# Side-chain changes in a minibinder against a LexA-type DNA-binding domain

The target was a LexA repressor DNA-binding domain-containing protein from a bacterium of the genus Afipia, and the sequence used may represent just one domain of it. The binding site was mostly helical surface, bordered by loops and a short stretch of strand.

Target sequence: MNATARTVQFGLTPRQQECLDAIKAHIATHHCAPTRGELADALGLRSKGHVNLMLASLEARGWIKVQPNAARAIVVLSKTDDDLSPAVEAALQAHCERTGERRADIINDAVMLFLDGVAYDGDDL

Starting binder, 67 residues: SLNELFARFVDFMADNFEGPFSDGELEAFFRRFMREEVGAPFSEEEEEELMEAMVNRFRAQMRRLNQ

The two are predicted to dock like this:
Amino acid sequence: MNATARTVQFGLTPRQQECLDAIKAHIATHHCAPTRGELADALGLRSKGHVNLMLASLEARGWIKVQPNAARAIVVLSKTDDDLSPAVEAALQAHCERTGERRADIINDAVMLFLDGVAYDGDDL
Amino acid sequence: SLNELFARFVDFMADNFEGPFSDGELEAFFRRFMREEVGAPFSEEEEEELMEAMVNRFRAQMRRLNQ
């Protein structure tokens, strides 16, 4: 079942990790993605072609997405931080497959339903 | 696992990068990659299909990244 995951991140070489860290640091400092030239300078690389190969590997490994036709279009992908139990994760997956609903939509709806119930508990008419 | 194979191919290309790459070079590098890193678990027909897909994906990705 691991092969059925749609967005799977897997390990990076130390050099690829350095590239990802440089992208994250640039975004944290400048609030925009670095250009290829800025990345080349940060990594000590001679050419934008080499930077493009690193970006291609990061994208294929699920760590970034690069939008076409834009110089600052690198987006860092992160794993979701919602640590659902395995049983809940399995039930959520099965429900989404049955209904065609998105995982995020189900979670939002469940949280809102719970919060609405908490807010209006006790039949205060 | 096709995404994993592609990522490994891109890593192989990065290790040998002194491009630009011609179409003939890309095919040669993919065949070398398959023999050296993956082995030959595929039929000749399957490997040809993989080569087309991987080389086309690589060229498309490089075109996107160069824009």

The binder's first and third helices lay against the target, mainly along Asn52 to Arg61 of the target. All structures and outcomes here came from a structure prediction model, so real binding may differ. Each variant was built on and compared with the best design so far, called the reference. Residues belong to the binder unless identified as the target's.

1. The first variant had valine in place of Phe6, a first-helix residue that rested on the target's Ala60. Predicted binding was reduced. The model could not place this variant reliably, but valine may have been too short to fill the space left by the ring.

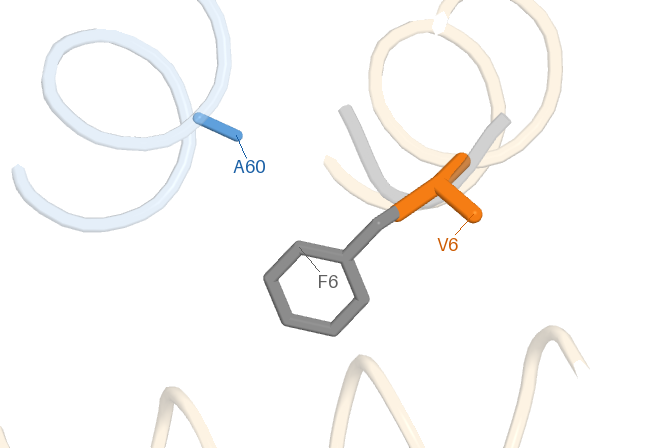
Valine in place of Phe6 near the target's Ala60, with the old side chain gray, the new one orange and target residues blue. In every panel, a dashed line is a polar contact in that particular model; some don't hold up in repeat predictions, and the text doesn't count them.

2. Isoleucine went in place of Ala14, which met the target's Leu53 from the first helix. Predicted binding was essentially unchanged. Isoleucine reached the target's Met54 as well as Leu53, but Val10 lost the target's Ala56 and Leu65 lost the target's Leu55, so gains and losses may have cancelled.

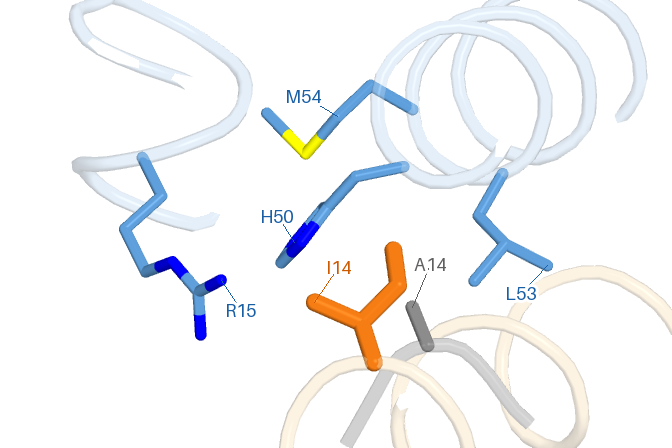
Isoleucine in place of Ala14, with the target's Arg15, His50, Leu53 and Met54.

3. The same contact with the target's Leu53 was varied with threonine in place of Ala14. This was predicted to diminish binding, and no dependable pose emerged. Since isoleucine, which also branches near the backbone, was tolerated, threonine's polar hydroxyl was a likelier problem than its shape.

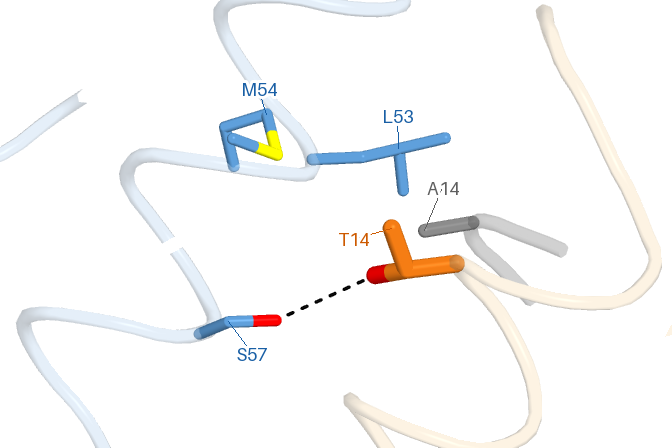
Threonine in place of Ala14, with the target's Leu53, Met54 and Ser57.

4. In the third helix, histidine was put in place of Arg64, which formed a salt bridge with the target's Glu59 and a hydrogen bond to the backbone of the target's Val66. Predicted binding was about the same. The pose was uncertain, however, so this only tentatively suggested that arginine was dispensable.

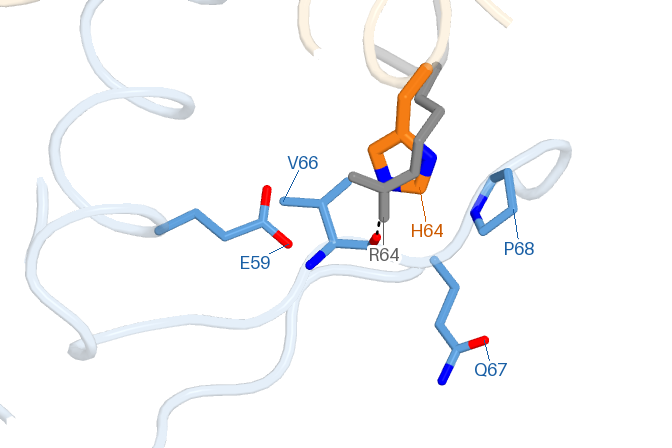
Histidine in place of Arg64, with the target's Glu59, Val66, Gln67 and Pro68.

5. Next came arginine in place of Leu65. This third-helix leucine nestled among the target's Asn52, Leu55, Ala56 and Val66, while its backbone hydrogen-bonded to the target's Arg36. Predicted binding was reduced, with no trustworthy pose. A positive charge probably suited neither the largely nonpolar patch nor the neighbouring target arginine.

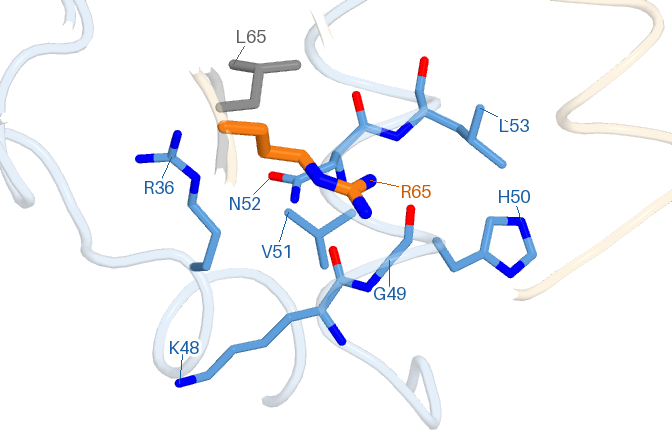
Arginine in place of Leu65, laid onto the earlier design's pose, with the target's Arg36 and Lys48 through Leu53.

6. Leucine was tried in place of Gln61, a third-helix residue that lay on the target's Ala56 and hydrogen-bonded to that residue's backbone and to the target's Glu59. Predicted binding was improved, and this variant became the reference. Leucine gave up the hydrogen bonds but stayed on the target's Ala56. Elsewhere, Val10 reached the target's Ala60, and Glu18 gained packing and a hydrogen bond with the target's His50. Covering the alanine with a nonpolar side chain was apparently worth more than the lost polar bonds, which compete with water.

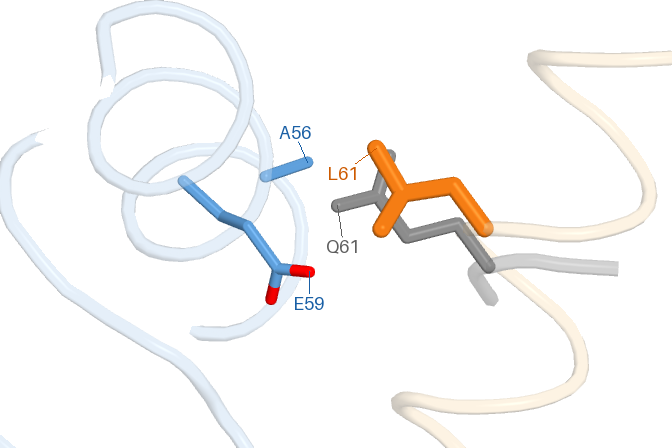
Leucine in place of Gln61, with the target's Ala56 and Glu59.

7. Tyrosine went in place of Glu4, which leaned on the target's Phe10 from early in the first helix. The change was predicted to boost binding and joined Leu61 in the reference. Tyrosine had the same partner, but an aromatic ring plausibly covered phenylalanine better than a charged glutamate did.

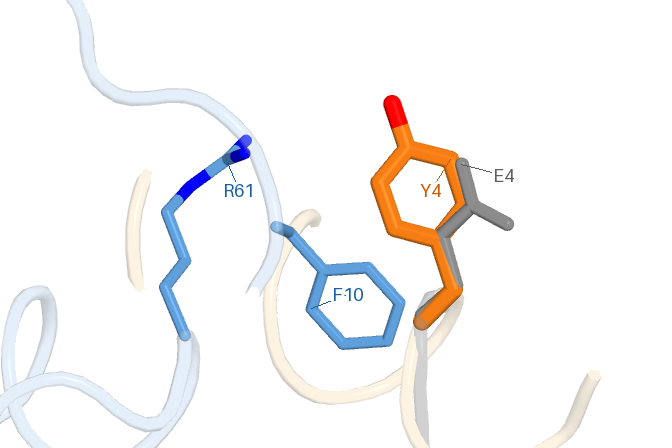
Tyrosine in place of Glu4, with the target's Phe10 and Arg61.

8. This variant carried lysine in place of Leu61, which in the reference touched the target's Ala56 and Glu59. Predicted binding was sharply reduced. Lysine stayed on the target's Ala56 and even made a salt bridge with the target's Glu59, but Ala7 parted from the target's Phe10. The ion pair seemingly could not repay the loss of leucine's nonpolar surface.

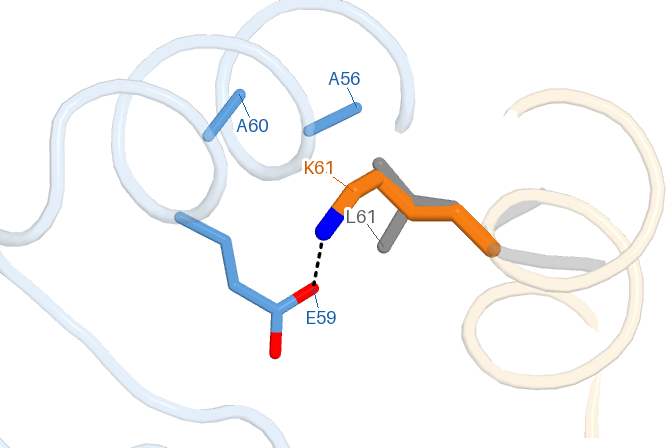
Lysine in place of Leu61, with the target's Ala56, Glu59 and Ala60.

9. Glycine was put in place of Ala7, which sat in the first helix against the target's Phe10, Ala60 and Arg61. This was predicted to diminish binding greatly, and the model found no convincing pose. Glycine removes the methyl group and makes a helix more flexible, and either could have mattered.

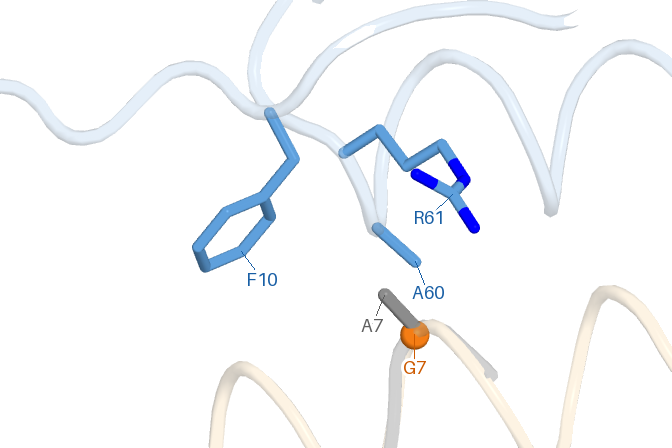
Glycine in place of Ala7, laid onto the earlier design's pose, with the target's Phe10, Ala60 and Arg61.

10. Another variant at that spot, among the target's Phe10, Ala60 and Arg61, had proline in place of Ala7. Predicted binding was greatly reduced. Proline kept the target's Phe10 and Ala60 but not Arg61. Lacking a backbone amide hydrogen, it probably disturbed the helix.

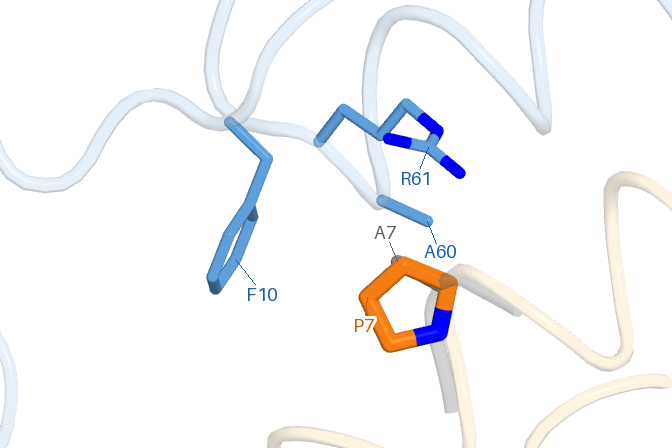
Proline in place of Ala7, with the target's Phe10, Ala60 and Arg61.

11. Phenylalanine went in place of Leu61, over the target's Ala56 and Glu59. Predicted binding was reduced, although the ring kept both partners and added the target's Leu55 and Val66. Other contacts were reshuffled: Leu65 and Asn66 gained interactions with the target's Arg36, and Val10 traded the target's Ala60 for Leu53, while Ala7 lost the target's Phe10 and Met62 lost the target's Leu53. The larger ring may have pushed the binder into a poorer seat.

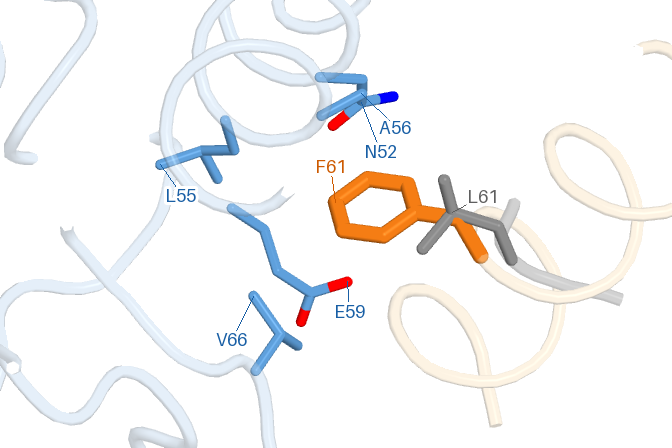
Phenylalanine in place of Leu61, with the target's Asn52, Leu55, Ala56, Glu59 and Val66.

12. Glutamate was tried in place of Leu65, the residue covering the target's Asn52, Leu55, Ala56 and Val66. It was predicted to diminish binding severely. Glutamate formed a salt bridge with the target's Arg36, but lost the target's Leu55 and Ala56 and came near the like-charged target Glu59. Arg64 also lost its hydrogen bond to the target's Val66. Together with the arginine variant, this suggested that the patch disfavored either charge.

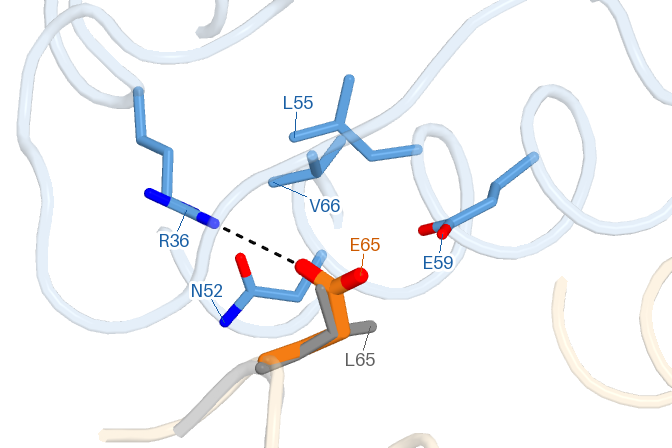
Glutamate in place of Leu65, with the old binder laid onto the new pose beside the target's Arg36, Asn52, Leu55, Glu59 and Val66.

13. The next change was tryptophan in place of Phe58, which met the target's Leu53 from the third helix. Predicted binding was much reduced. Tryptophan kept that contact, but Met62 came away from the target's Asn52 and Leu53, as though the bulkier ring had propped the surfaces apart.

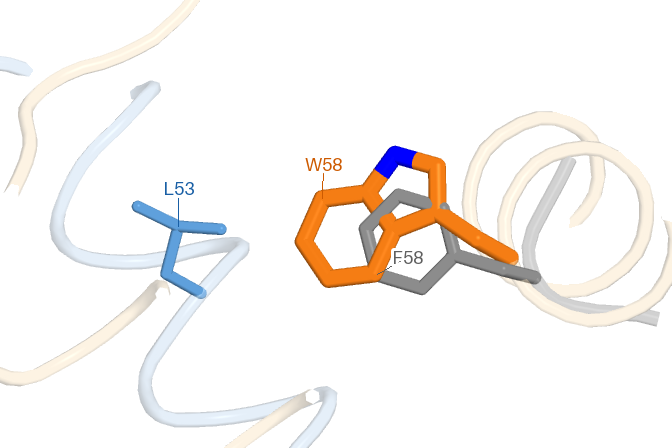
Tryptophan in place of Phe58, with the target's Leu53.

14. Serine went in place of Ala28, a second-helix residue with no consistent target contact. Predicted binding was essentially unchanged. Serine made no lasting contact either, as might be expected of a small change away from the interface.

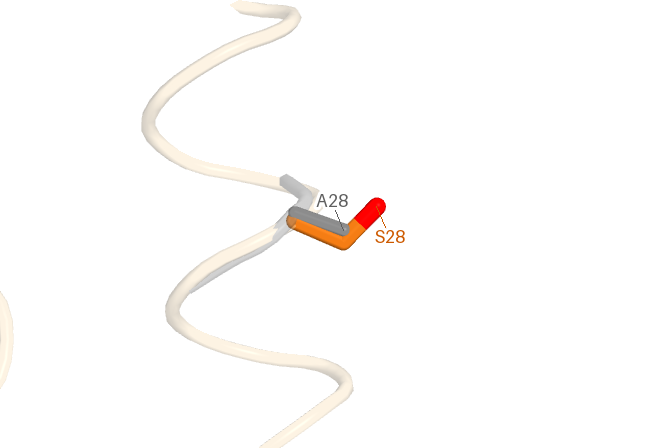
Serine in place of Ala28, with no target residue close enough to draw.

15. Valine in place of Phe6, the ring on the target's Ala60, was tried again, now alongside Tyr4 and Leu61. This time predicted binding was strongly reduced. Valine only grazed the target's Ala60, while Ala7 lost the target's Phe10 and Arg64 lost the target's Pro68. Both valine variants thus pointed to a need for phenylalanine's reach.

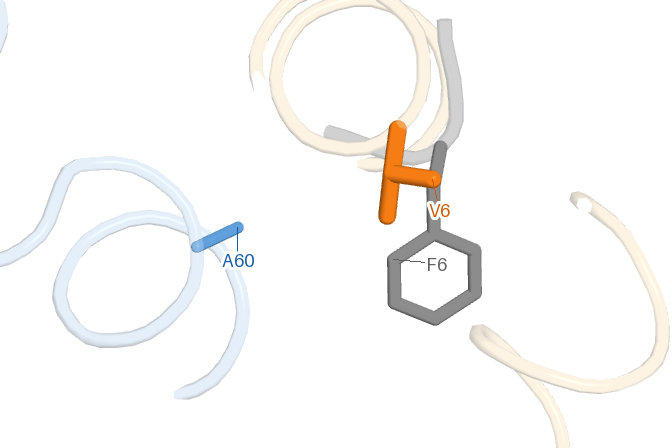
Valine in place of Phe6, with the target's Ala60.

16. Isoleucine was put in place of Arg64. Besides bonding to the target's Glu59 and Val66, the arginine in the reference touched the target's Pro68 and lay near the like-charged target Lys65. Predicted binding was about the same. Isoleucine lay against the target's Val66 and Pro68, so nonpolar contact and relief from repulsion may have offset the lost bonds.

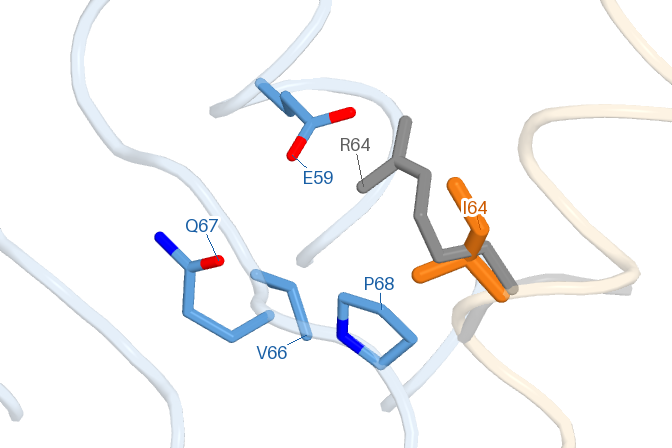
Isoleucine in place of Arg64, with the target's Glu59, Val66, Gln67 and Pro68.

17. Glutamine went in place of Arg8, a first-helix residue that just brushed the target's Arg61. The change left predicted binding roughly unchanged. Glutamine had no consistent partner, suggesting that this position contributed little.

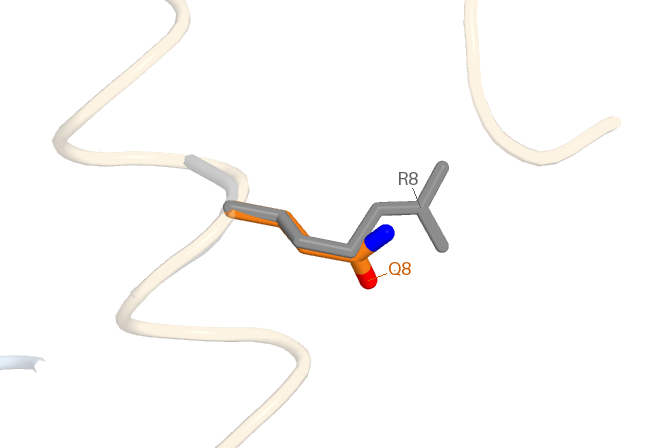
Glutamine in place of Arg8, with the old binder laid onto the new pose and no target residue close enough to draw.

18. Isoleucine was tried in place of Val10, which sat in the first helix on the target's Ala56, Ser57 and Ala60. Predicted binding was heavily reduced. Isoleucine lost the target's Ala60, and Ala7, Ala14 and Leu65 lost the target's Phe10, Leu53 and Leu55, respectively. The fit was probably too close for even one extra carbon.

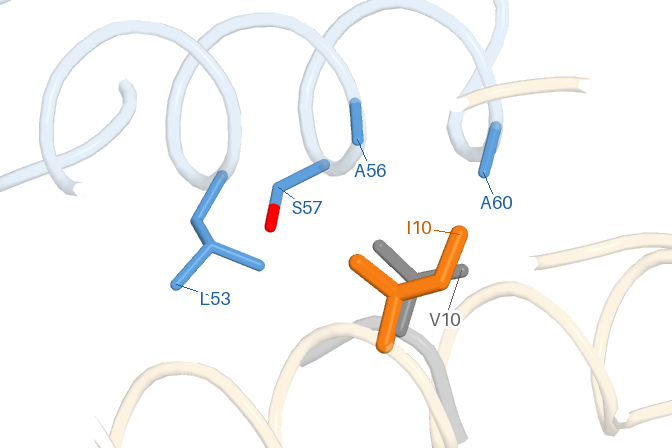
Isoleucine in place of Val10, with the target's Leu53, Ala56, Ser57 and Ala60.

19. Isoleucine went in place of Leu65, amid the target's Asn52, Leu55, Ala56 and Val66. This was predicted to boost binding, and the variant became the reference. All those partners remained, as did the backbone hydrogen bond to the target's Arg36, so the contacts did not explain the gain. The different branching may have fitted the patch more closely.

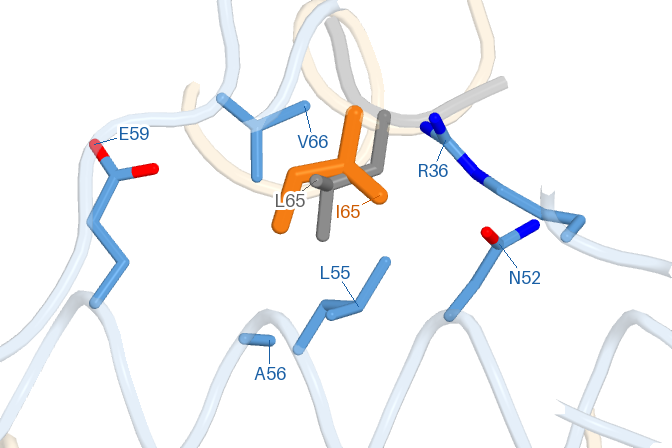
Isoleucine in place of Leu65, with the target's Arg36, Asn52, Leu55, Ala56, Glu59 and Val66.

The best design overall carried Tyr4, Leu61 and Ile65. Its predicted binding was greatly improved over the start, and its interface was modelled with confidence.

Final binder: SLNYLFARFVDFMADNFEGPFSDGELEAFFRRFMREEVGAPFSEEEEEELMEAMVNRFRALMRRINQ

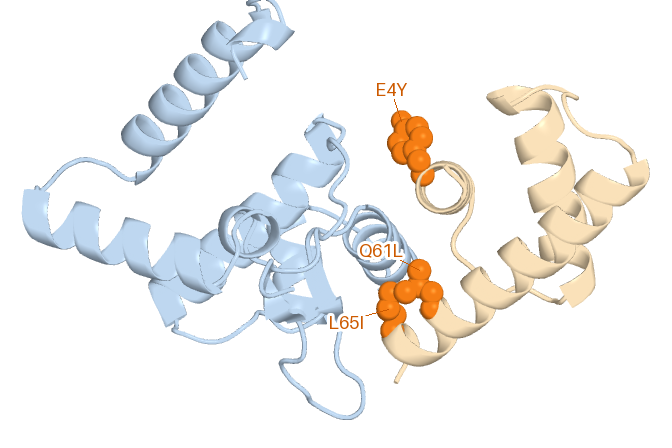
The final complex, with the target pale blue, the binder pale orange and the side chains that differ from the start as orange spheres.

The predictions favored nonpolar side chains of closely matched size along the target's helical face. In the binder's first helix, that meant tyrosine at position 4 against the target's Phe10, phenylalanine at 6 on the target's Ala60, alanine at 7 and valine at 10 in closely fitting spots, and alanine or isoleucine at 14. In the third helix, it meant phenylalanine at 58 on the target's Leu53, leucine at 61 over the target's Ala56, and isoleucine at 65 against the target's Leu55 and Val66. Asp11, bonded to the target's Gln16, Ser57 and Arg61, supplied polar contacts but was never varied. Positions 8, 28 and 64 tolerated the changes tried.

The predictions disfavored extra bulk at 10, 58 and 61, valine at 6, glycine or proline at 7, and threonine at 14. They also disfavored the charged side chains tried at 61 and 65, even where these gained a salt bridge.